Q: What is the target, and where does the binder sit?

A: The target is a bacterial protein annotated as an acetaldehyde dehydrogenase, possibly just one domain. The binder, a nanobody, covers a site made mostly of loops, with aromatic and charged side chains. All structures and outcomes here are computed predictions, with no binding measured.

Q: These are the sequences, numbered sequentially along each chain rather than by an antibody scheme.

Target: MADRKERVVATPAALALIEEIRAEHGDVLFHQSGGCCDGSVPMCYPAGEFRIGDNDILLGMAGGVPVYIGAAQGELWAHTQLILDAAPGRGGTFSLDNGRGTRFVTRGRVFTD

Starting binder: DVQLVESGGGLVQPGGSLRLSCAASGFTFDIYLLGWFRQAPGKEREFIGSISVRRGRPFYAVSEKGRFTISRDNSKNTLYLQMNSLRPEDTAVYYCAAADRSYSGPIKYYWGQGTLVTVSS

Co-folded model of the target and the binder:
């Protein structure tokens, strides 16, 4: 059951992919990309390179990695837990998971309250 | 305003080596990644690897298996792709790209025109 205290959780598959990427690149962050319709993609970037701005919020932590989202996009997730998962496929264009055969994906679970 | 121009492509024998260059110009403090991609005929564009702008750390698509090296000359704003042990399946148009995010704004990608690499006997 989704708990509002955990806005973001990660599956074992996502945690494994995070560890592979961190072993290669050091510290990373996630920015949940996309618009309101069908472009929501979790992007994994090197920490310190991708600038987090005033319109971004920290949604939560996944495997010790901060997960950010634009404030407006975050309101769309107000009732839904963000589940960071991994699946076969290609990652976003400049996301650190691209070209690995396994990519990050976002799944949702409605909060129970 | 960011412009990227690739050069160094050409015909090379299998097993050979080739070094591609990407000259970057235009002022932006928001470019955070530079990268190499390629597109073979009839295939989708494939990520090769990238390098972080501030720290200069390269990373590579797992499929490259150590044959390619990405480096950057910060003094010349030039990104390089050193390709060794080339195979016919490396034949493709190679693209340089930059990822830009203005402060809290949308992410933008800038692409070069591409340079053709042909690996053939």
């Amino acid at each position: 059951m989704a708990d509002r205290k955990e806005r973001v959780v990660a599956t074992p598959a996502a945690l494994a992919l995070i560890e592979e990427i961190r072993a290669e690149h050091g510290d990373v962050l996630f920015h949940q990309s996309g618009g309101c319709c069908d472009g929501s993609v979790p992007m994994c970037y090197p920490a310190g390179e991708f600038r987090i701005g005033d319109n971004d919020i920290l949604l939560g932590m996944a495997g010790g990695v901060p997960v950010y989202i634009g404030a407006a996009q975050g309101e769309l997730w107000a009732h839904t837990q963000l589940i960071l998962d991994a699946a076969p496929g290609r990652g976003g264009t400049f996301s650190l998971d691209n070209g690995r055969g396994t990519r990050f994906v976002t799944r949702g679970r409605v909060f129970t309250d | 305003d960011v412009q990227l121009v690739e050069s160094g492509g050409g015909l090379v024998q299998p097993g050979g080596s080739l070094r591609l260059s990407c000259a970057a110009s235009g002022f932006t403090f928001d470019i955070y990644l530079l990268g190499w991609f390629r597109q073979a005929p009839g295939k989708e564009r494939e990520f090769i690897g990238s390098i972080s702008v501030r720290r200069g750390r390269p990373f590579y698509a797992v499929s490259e298996k150590g044959r390619f090296t990405i480096s950057r000359d910060n003094s010349k704003n030039t990104l390089y792709l050193q390709m060794n042990s080339l195979r016919p399946e490396d034949t493709a148009v190679y693209y340089c790209a930059a990822a830009d995010r203005s402060y809290s704004g949308p992410i933008k990608y800038y692409w070069g025109q591409g340079t053709l690499v042909t690996v053939s006997s």

How do they meet?

A: Binder L33, F37, A97, A99 and Y109 gather around target F94, while binder Y32, R101 and I107 lie against target F50. The binder's CDR2 loop hydrogen-bonds to target E49. Each trial edits the parent, meaning the best binder so far.

Q: Would L33F with P106R strengthen the grip?

A: No, predicted binding stays roughly where it was, and the parent stays. In CDR1, F33 keeps leucine's contact with target F94, and its larger ring also reaches Y45. In CDR3, R106 only grazes target C36, while binder S104 loses its packing on target G53.

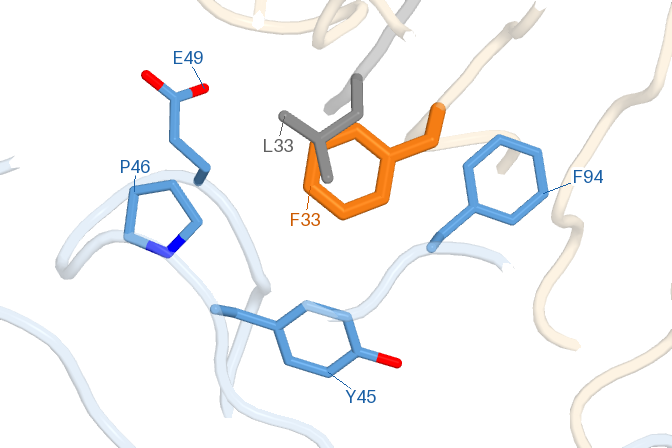
L33F beside target Y45, P46, E49 and F94, with the old side chain gray, the new one orange and target residues blue. The close-ups each come from a single predicted structure, whose polar contacts are dashed; the description keeps to bonds found in a majority of the models.

Q: True or false: Y103S with Y109D would boost affinity.

A: False; predicted affinity goes down. Both sit in CDR3. Y103 only brushes target R51, but Y109 rests on target T93 and F94, which the short, charged aspartate hardly reaches. Losing that cover may contribute, as may the loss of binder Y32's packing on target Y45 and a backbone hydrogen bond to target R90.

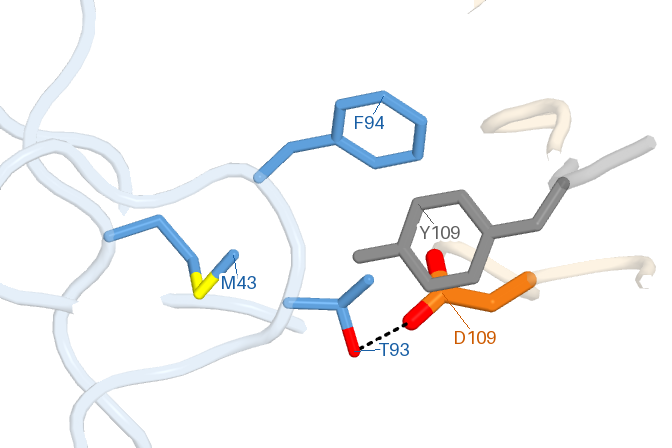
Y109D beside target M43, T93 and F94.

Q: Is S104R with Y109F tolerated without loss of affinity?

A: No, much of the predicted affinity is lost. In CDR3, S104 fits against target G53 and hydrogen-bonds to the N55 backbone, whereas arginine finds no lasting contact. F109 still covers target T93 and F94, so suspicion falls on replacing a small polar residue with a long one, though neither edit is tested alone.

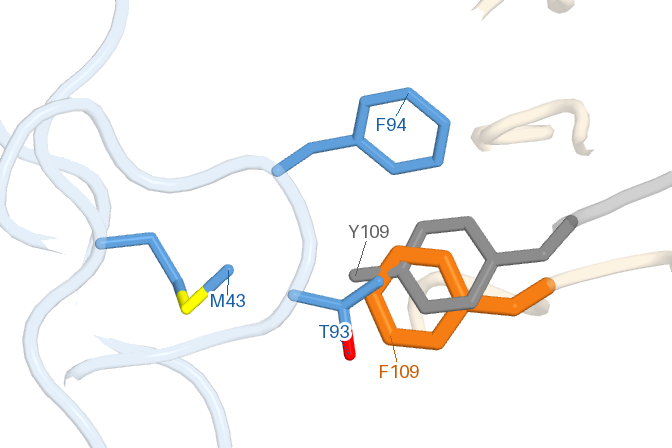
Y109F beside target M43, T93 and F94.

Q: Does Y32F with S52Y weaken binding?

A: No, modelled binding looks unaffected, and the parent stays. Lacking a hydroxyl, F32 in CDR1 loses the hydrogen bond to target Y45 but keeps its packing. In CDR2, Y52 trades serine's hydrogen bond to target E49 for one to H25 and adds contact with P46. Gains and losses may cancel.

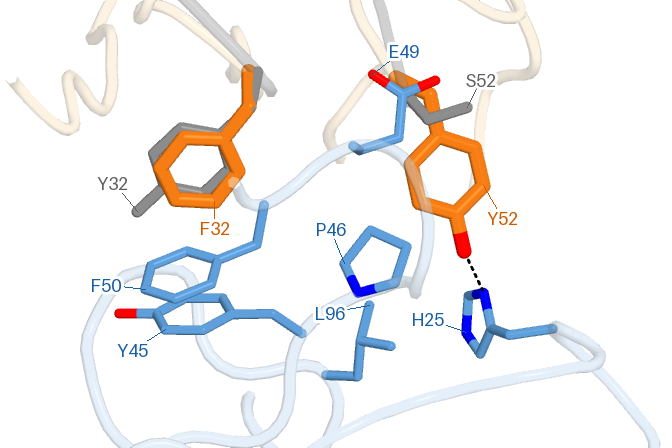
Y32F and S52Y among target H25, Y45, P46, E49 and F50.

Q: Should R101M with Y109F be considered a downgrade from the parent?

A: Yes, a large predicted downgrade, with no reliable placement of the binder. In the parent's CDR3, R101 lies on target F50, hydrogen-bonds to the R51 backbone and forms a salt bridge with D56. Methionine could supply the packing but not the charge or hydrogen-bond donors, a plausible reason for the drop.

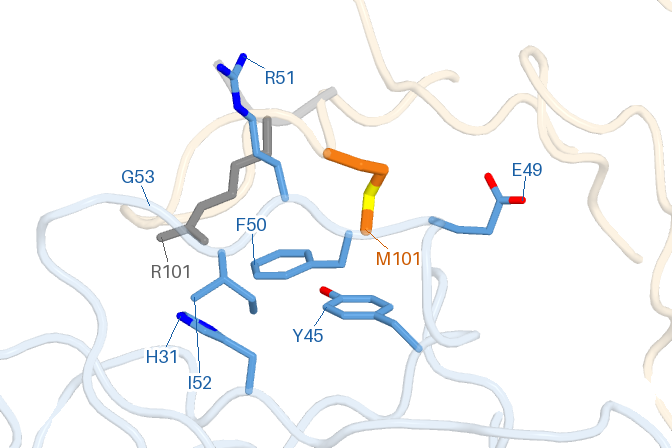
R101M near target H31, F50, R51 and G53.

Q: How does I107M with Y109L stack up against the parent?

A: Behind it in predicted binding. In CDR3, M107 keeps target F50 and adds Y45, while L109 keeps target T93 and F94 and adds C37. However, binder Y32 loses its hold on target Y45 and F50. The longer methionine may compete with it, so new contacts need not mean a net gain.

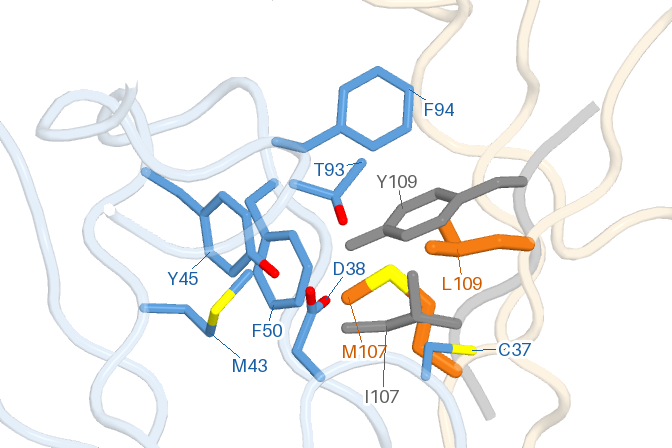
Y109L and I107M among target C37, Y45, F50, T93 and F94.

Q: Would V53N with A97F tighten the grip?

A: No, the predicted grip is far weaker, and the pose is uncertain. In the parent, V53 in CDR2 only skims target E49, while A97 in CDR3 sits against target F94. A phenyl ring probably cannot fit where that methyl group does.

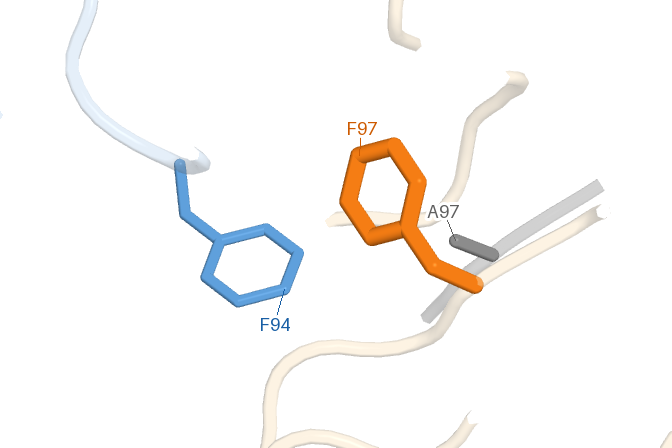
A97F beside target F94.

Q: True or false: Y32L with Y109F would raise affinity.

A: False; computed affinity falls. L32 keeps target F50 and gains R51 but gives up Y45 and E49, while F109 packs as tyrosine does. Binder R101 also loses its contact with target F50 and its hydrogen bond to the R51 backbone, which may be the more costly change.

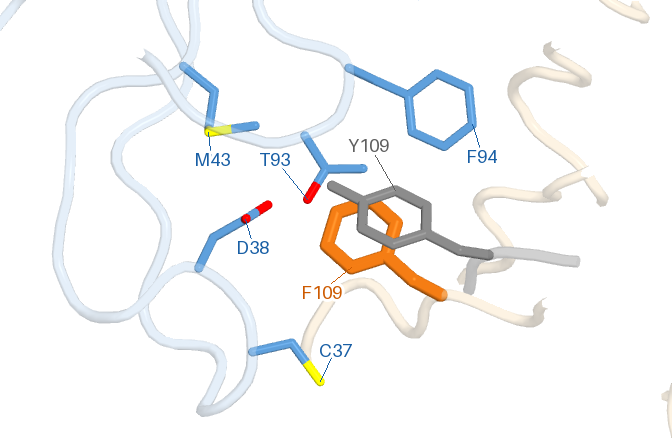
Y109F near target C37, D38, T93 and F94.

Q: Can the binder take R57N with R101W without losing affinity?

A: No, predicted affinity drops sharply, and no dependable pose emerges. In the parent, R57 in CDR2 hydrogen-bonds to the backbone of target E24, which asparagine may be too short to reach. Tryptophan at binder position 101 cannot replace the salt bridge to target D56.

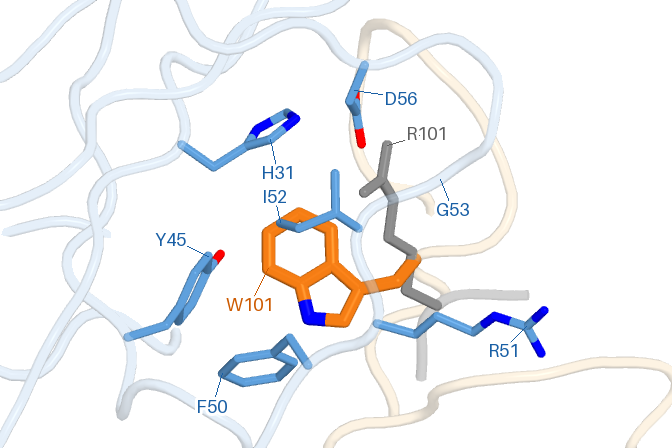
R101W near target H31, F50, R51 and D56.

Q: Does R101W weaken binding when paired with L34I instead?

A: Yes, severely in the prediction, again leaving the pose unresolved. L34 in CDR1 has only a glancing contact with target F94, and isoleucine is a conservative replacement. The shared loss of R101 is the likelier cause.

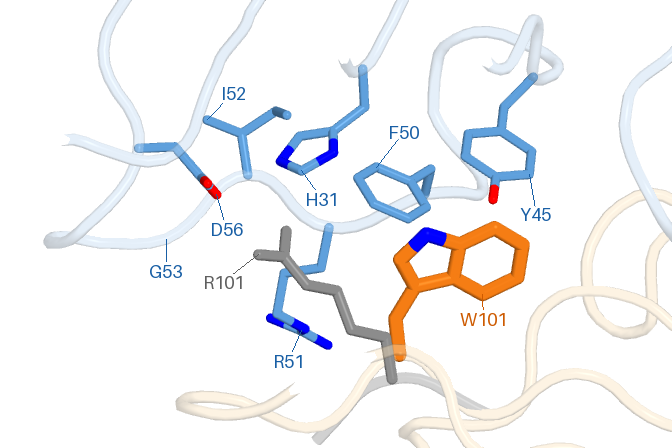
R101W laid onto the parent's pose, near target H31, F50, R51 and D56.

Q: Is A99V with R101Y a downgrade?

A: Yes, a steep predicted one, without a trustworthy pose. A99 in CDR3 touches target F94 in the parent, and branched valine may crowd it. Tyrosine, like methionine and tryptophan, lacks the positive charge that binder R101 offers target D56.

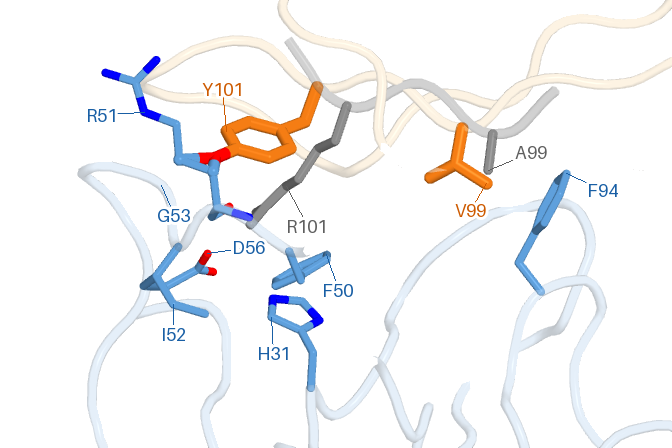
R101Y and A99V among target F50, R51, D56 and F94.

Q: How does Y32L with P106R compare with the parent?

A: It comes out ahead in predicted binding and becomes the parent. L32 keeps only target F50, giving up Y45 and E49, and R106 just brushes target G35, where proline has no steady partner. These contacts do not explain the gain. Since Y32L fares worse alongside Y109F, its companion edit appears to matter.

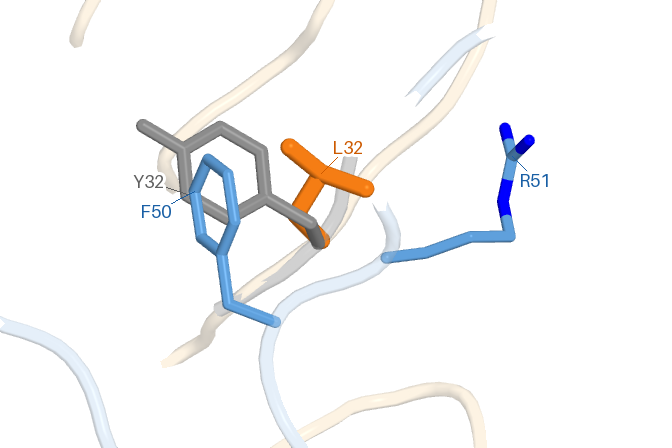
Y32L beside target F50 and R51, with the old binder laid onto the new pose.

Q: Would D30W with R55K strengthen this parent's hold?

A: No, the modelled hold is much weaker. D30 in CDR1 forms a salt bridge with target R51, while tryptophan finds no stable partner. In CDR2, K55 still touches target E49 but loses arginine's packing and hydrogen bond at the G48 backbone. Either polar loss could be responsible.

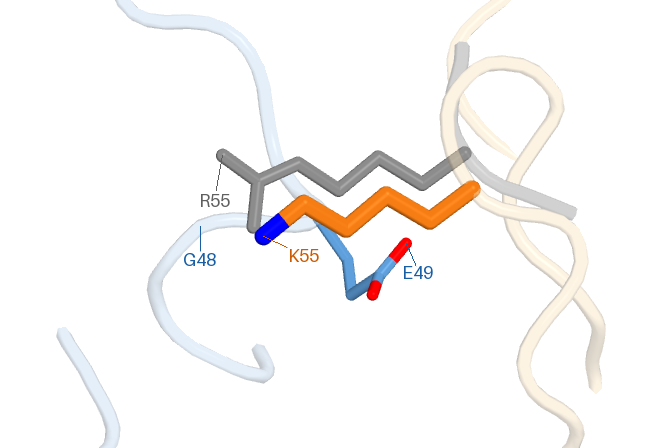
R55K beside target G48 and E49.

Q: True or false: L33F with Y109D would improve affinity.

A: False; expected affinity stays level, and neither edit is kept. In this parent, Y109 covers target C37, D38, T93 and F94 and hydrogen-bonds to D38. Aspartate retains only T93, adding a hydrogen bond there. F33 meanwhile extends beyond target Y45 and F94 to P46, E49 and F50, perhaps making up the loss.

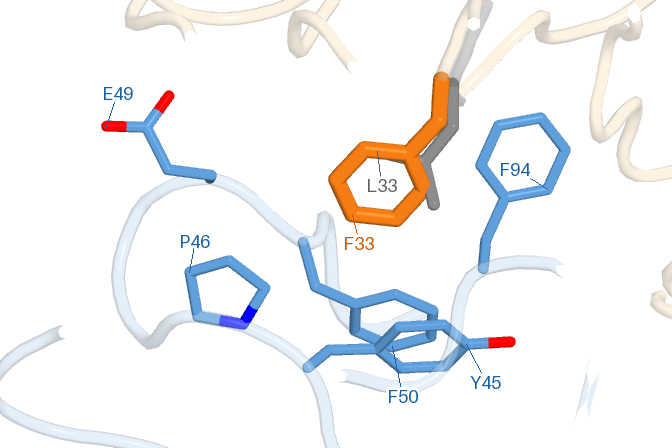
L33F among target Y45, P46, E49, F50 and F94.

Q: Is L34E with R106N tolerated?

A: Yes, with predicted affinity about unchanged, so the parent stays. Binder position 34 hardly meets target F94 as either leucine or glutamate, and N106 loses only a faint contact with target G35. Neither side chain seems to carry much of the interface.

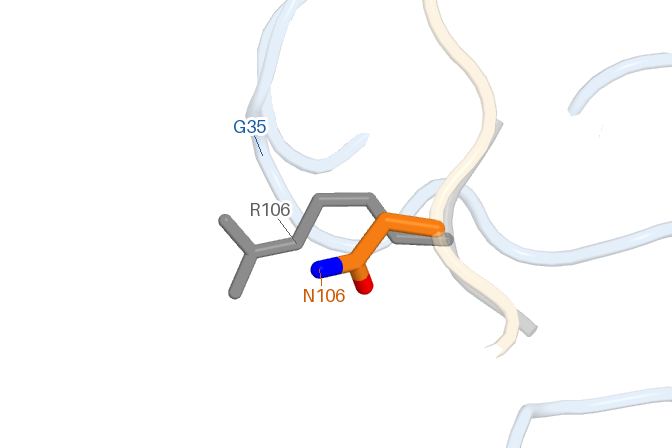
R106N beside target G35.

Q: Does P58T with I107V weaken binding?

A: No, it strengthens predicted binding, and both edits carry forward. Position 58 in CDR2 has no steady target contact either way, and V107 rests on target F50 as isoleucine does. The gains are nearby: binder R57 and F59 engage target H25, and binder R101 regains target F50 while escaping the like charge of R51. Removing proline and trimming a side chain may let these neighbours settle.

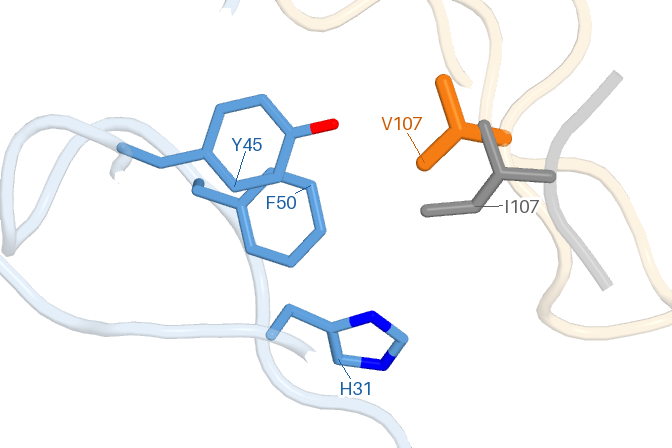
I107V near target H31, Y45 and F50.

Q: Should L33F with F59N count as a downgrade?

A: No, it is a predicted upgrade and the new parent. F33 adds target P46 and E49 to leucine's Y45 and F94. In CDR2, N59 gives up target P46, keeps H25 and L96, and gains a hydrogen bond to H25. Binder R55 loses a salt bridge, but V62 and R101 gain backbone hydrogen bonds. Since L33F comes out level in its other pairings, the smaller asparagine may help by leaving the ring room near target P46.

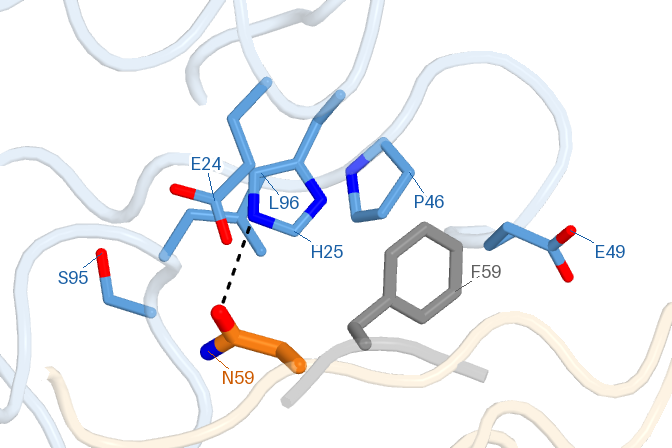
F59N near target E24, H25, P46 and L96.

Q: Where does F33M with A97F stand against the parent?

A: Far behind in predicted binding, with no credible pose. Methionine replaces a ring that spans target Y45, P46, E49 and F94, and phenylalanine again replaces the alanine beside F94. Both trials containing A97F end this way, which suggests crowding there.

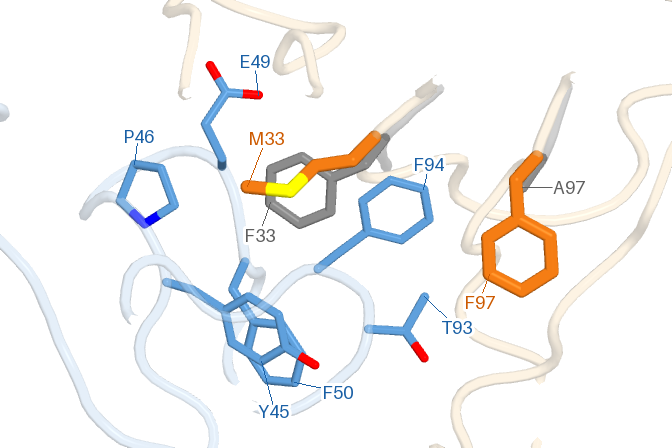
F33M and A97F among target Y45, P46, E49, T93 and F94.

Q: Which design is best overall?

A: The one carrying Y32L, L33F, P58T, F59N, P106R and I107V. It is predicted to bind far better than the start, with a confidently modelled interface.

Final binder: DVQLVESGGGLVQPGGSLRLSCAASGFTFDILFLGWFRQAPGKEREFIGSISVRRGRTNYAVSEKGRFTISRDNSKNTLYLQMNSLRPEDTAVYYCAAADRSYSGRVKYYWGQGTLVTVSS

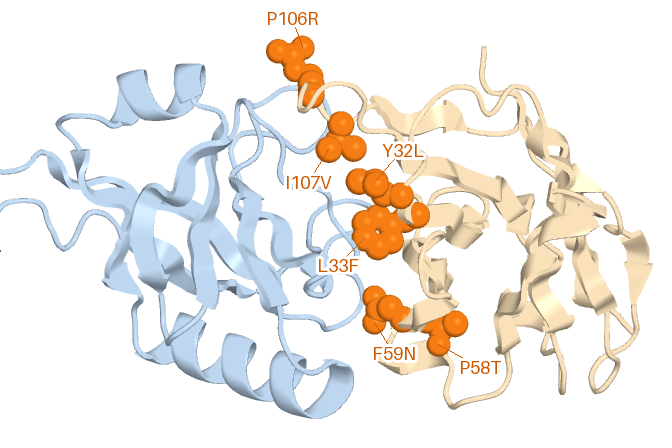
The whole final complex, with the target pale blue, the binder pale orange and side chains that differ from the start as orange spheres.

Q: What does this target want from a binder?

A: The predictions favor hydrophobic cover for target F94 and F50, bordered by matched charges, although paired edits make each position's role an inference. Around target F94, that means rings at binder 33, 37 and 109, with small alanines at 97 and 99. Against target F50, modest aliphatic side chains at binder 32 and 107 suffice.

Among polar contacts, they favor binder R101 for target D56 and the R51 backbone, binder D30 for the charge of target R51, and a small hydrogen-bonding residue at binder 104. Binder N59 suits target H25 when paired with F33, while binder 34 and 106 look permissive. The predictions argue against replacing R101 with a neutral side chain, adding bulk at 97 or 104, and giving up D30 and R55 together.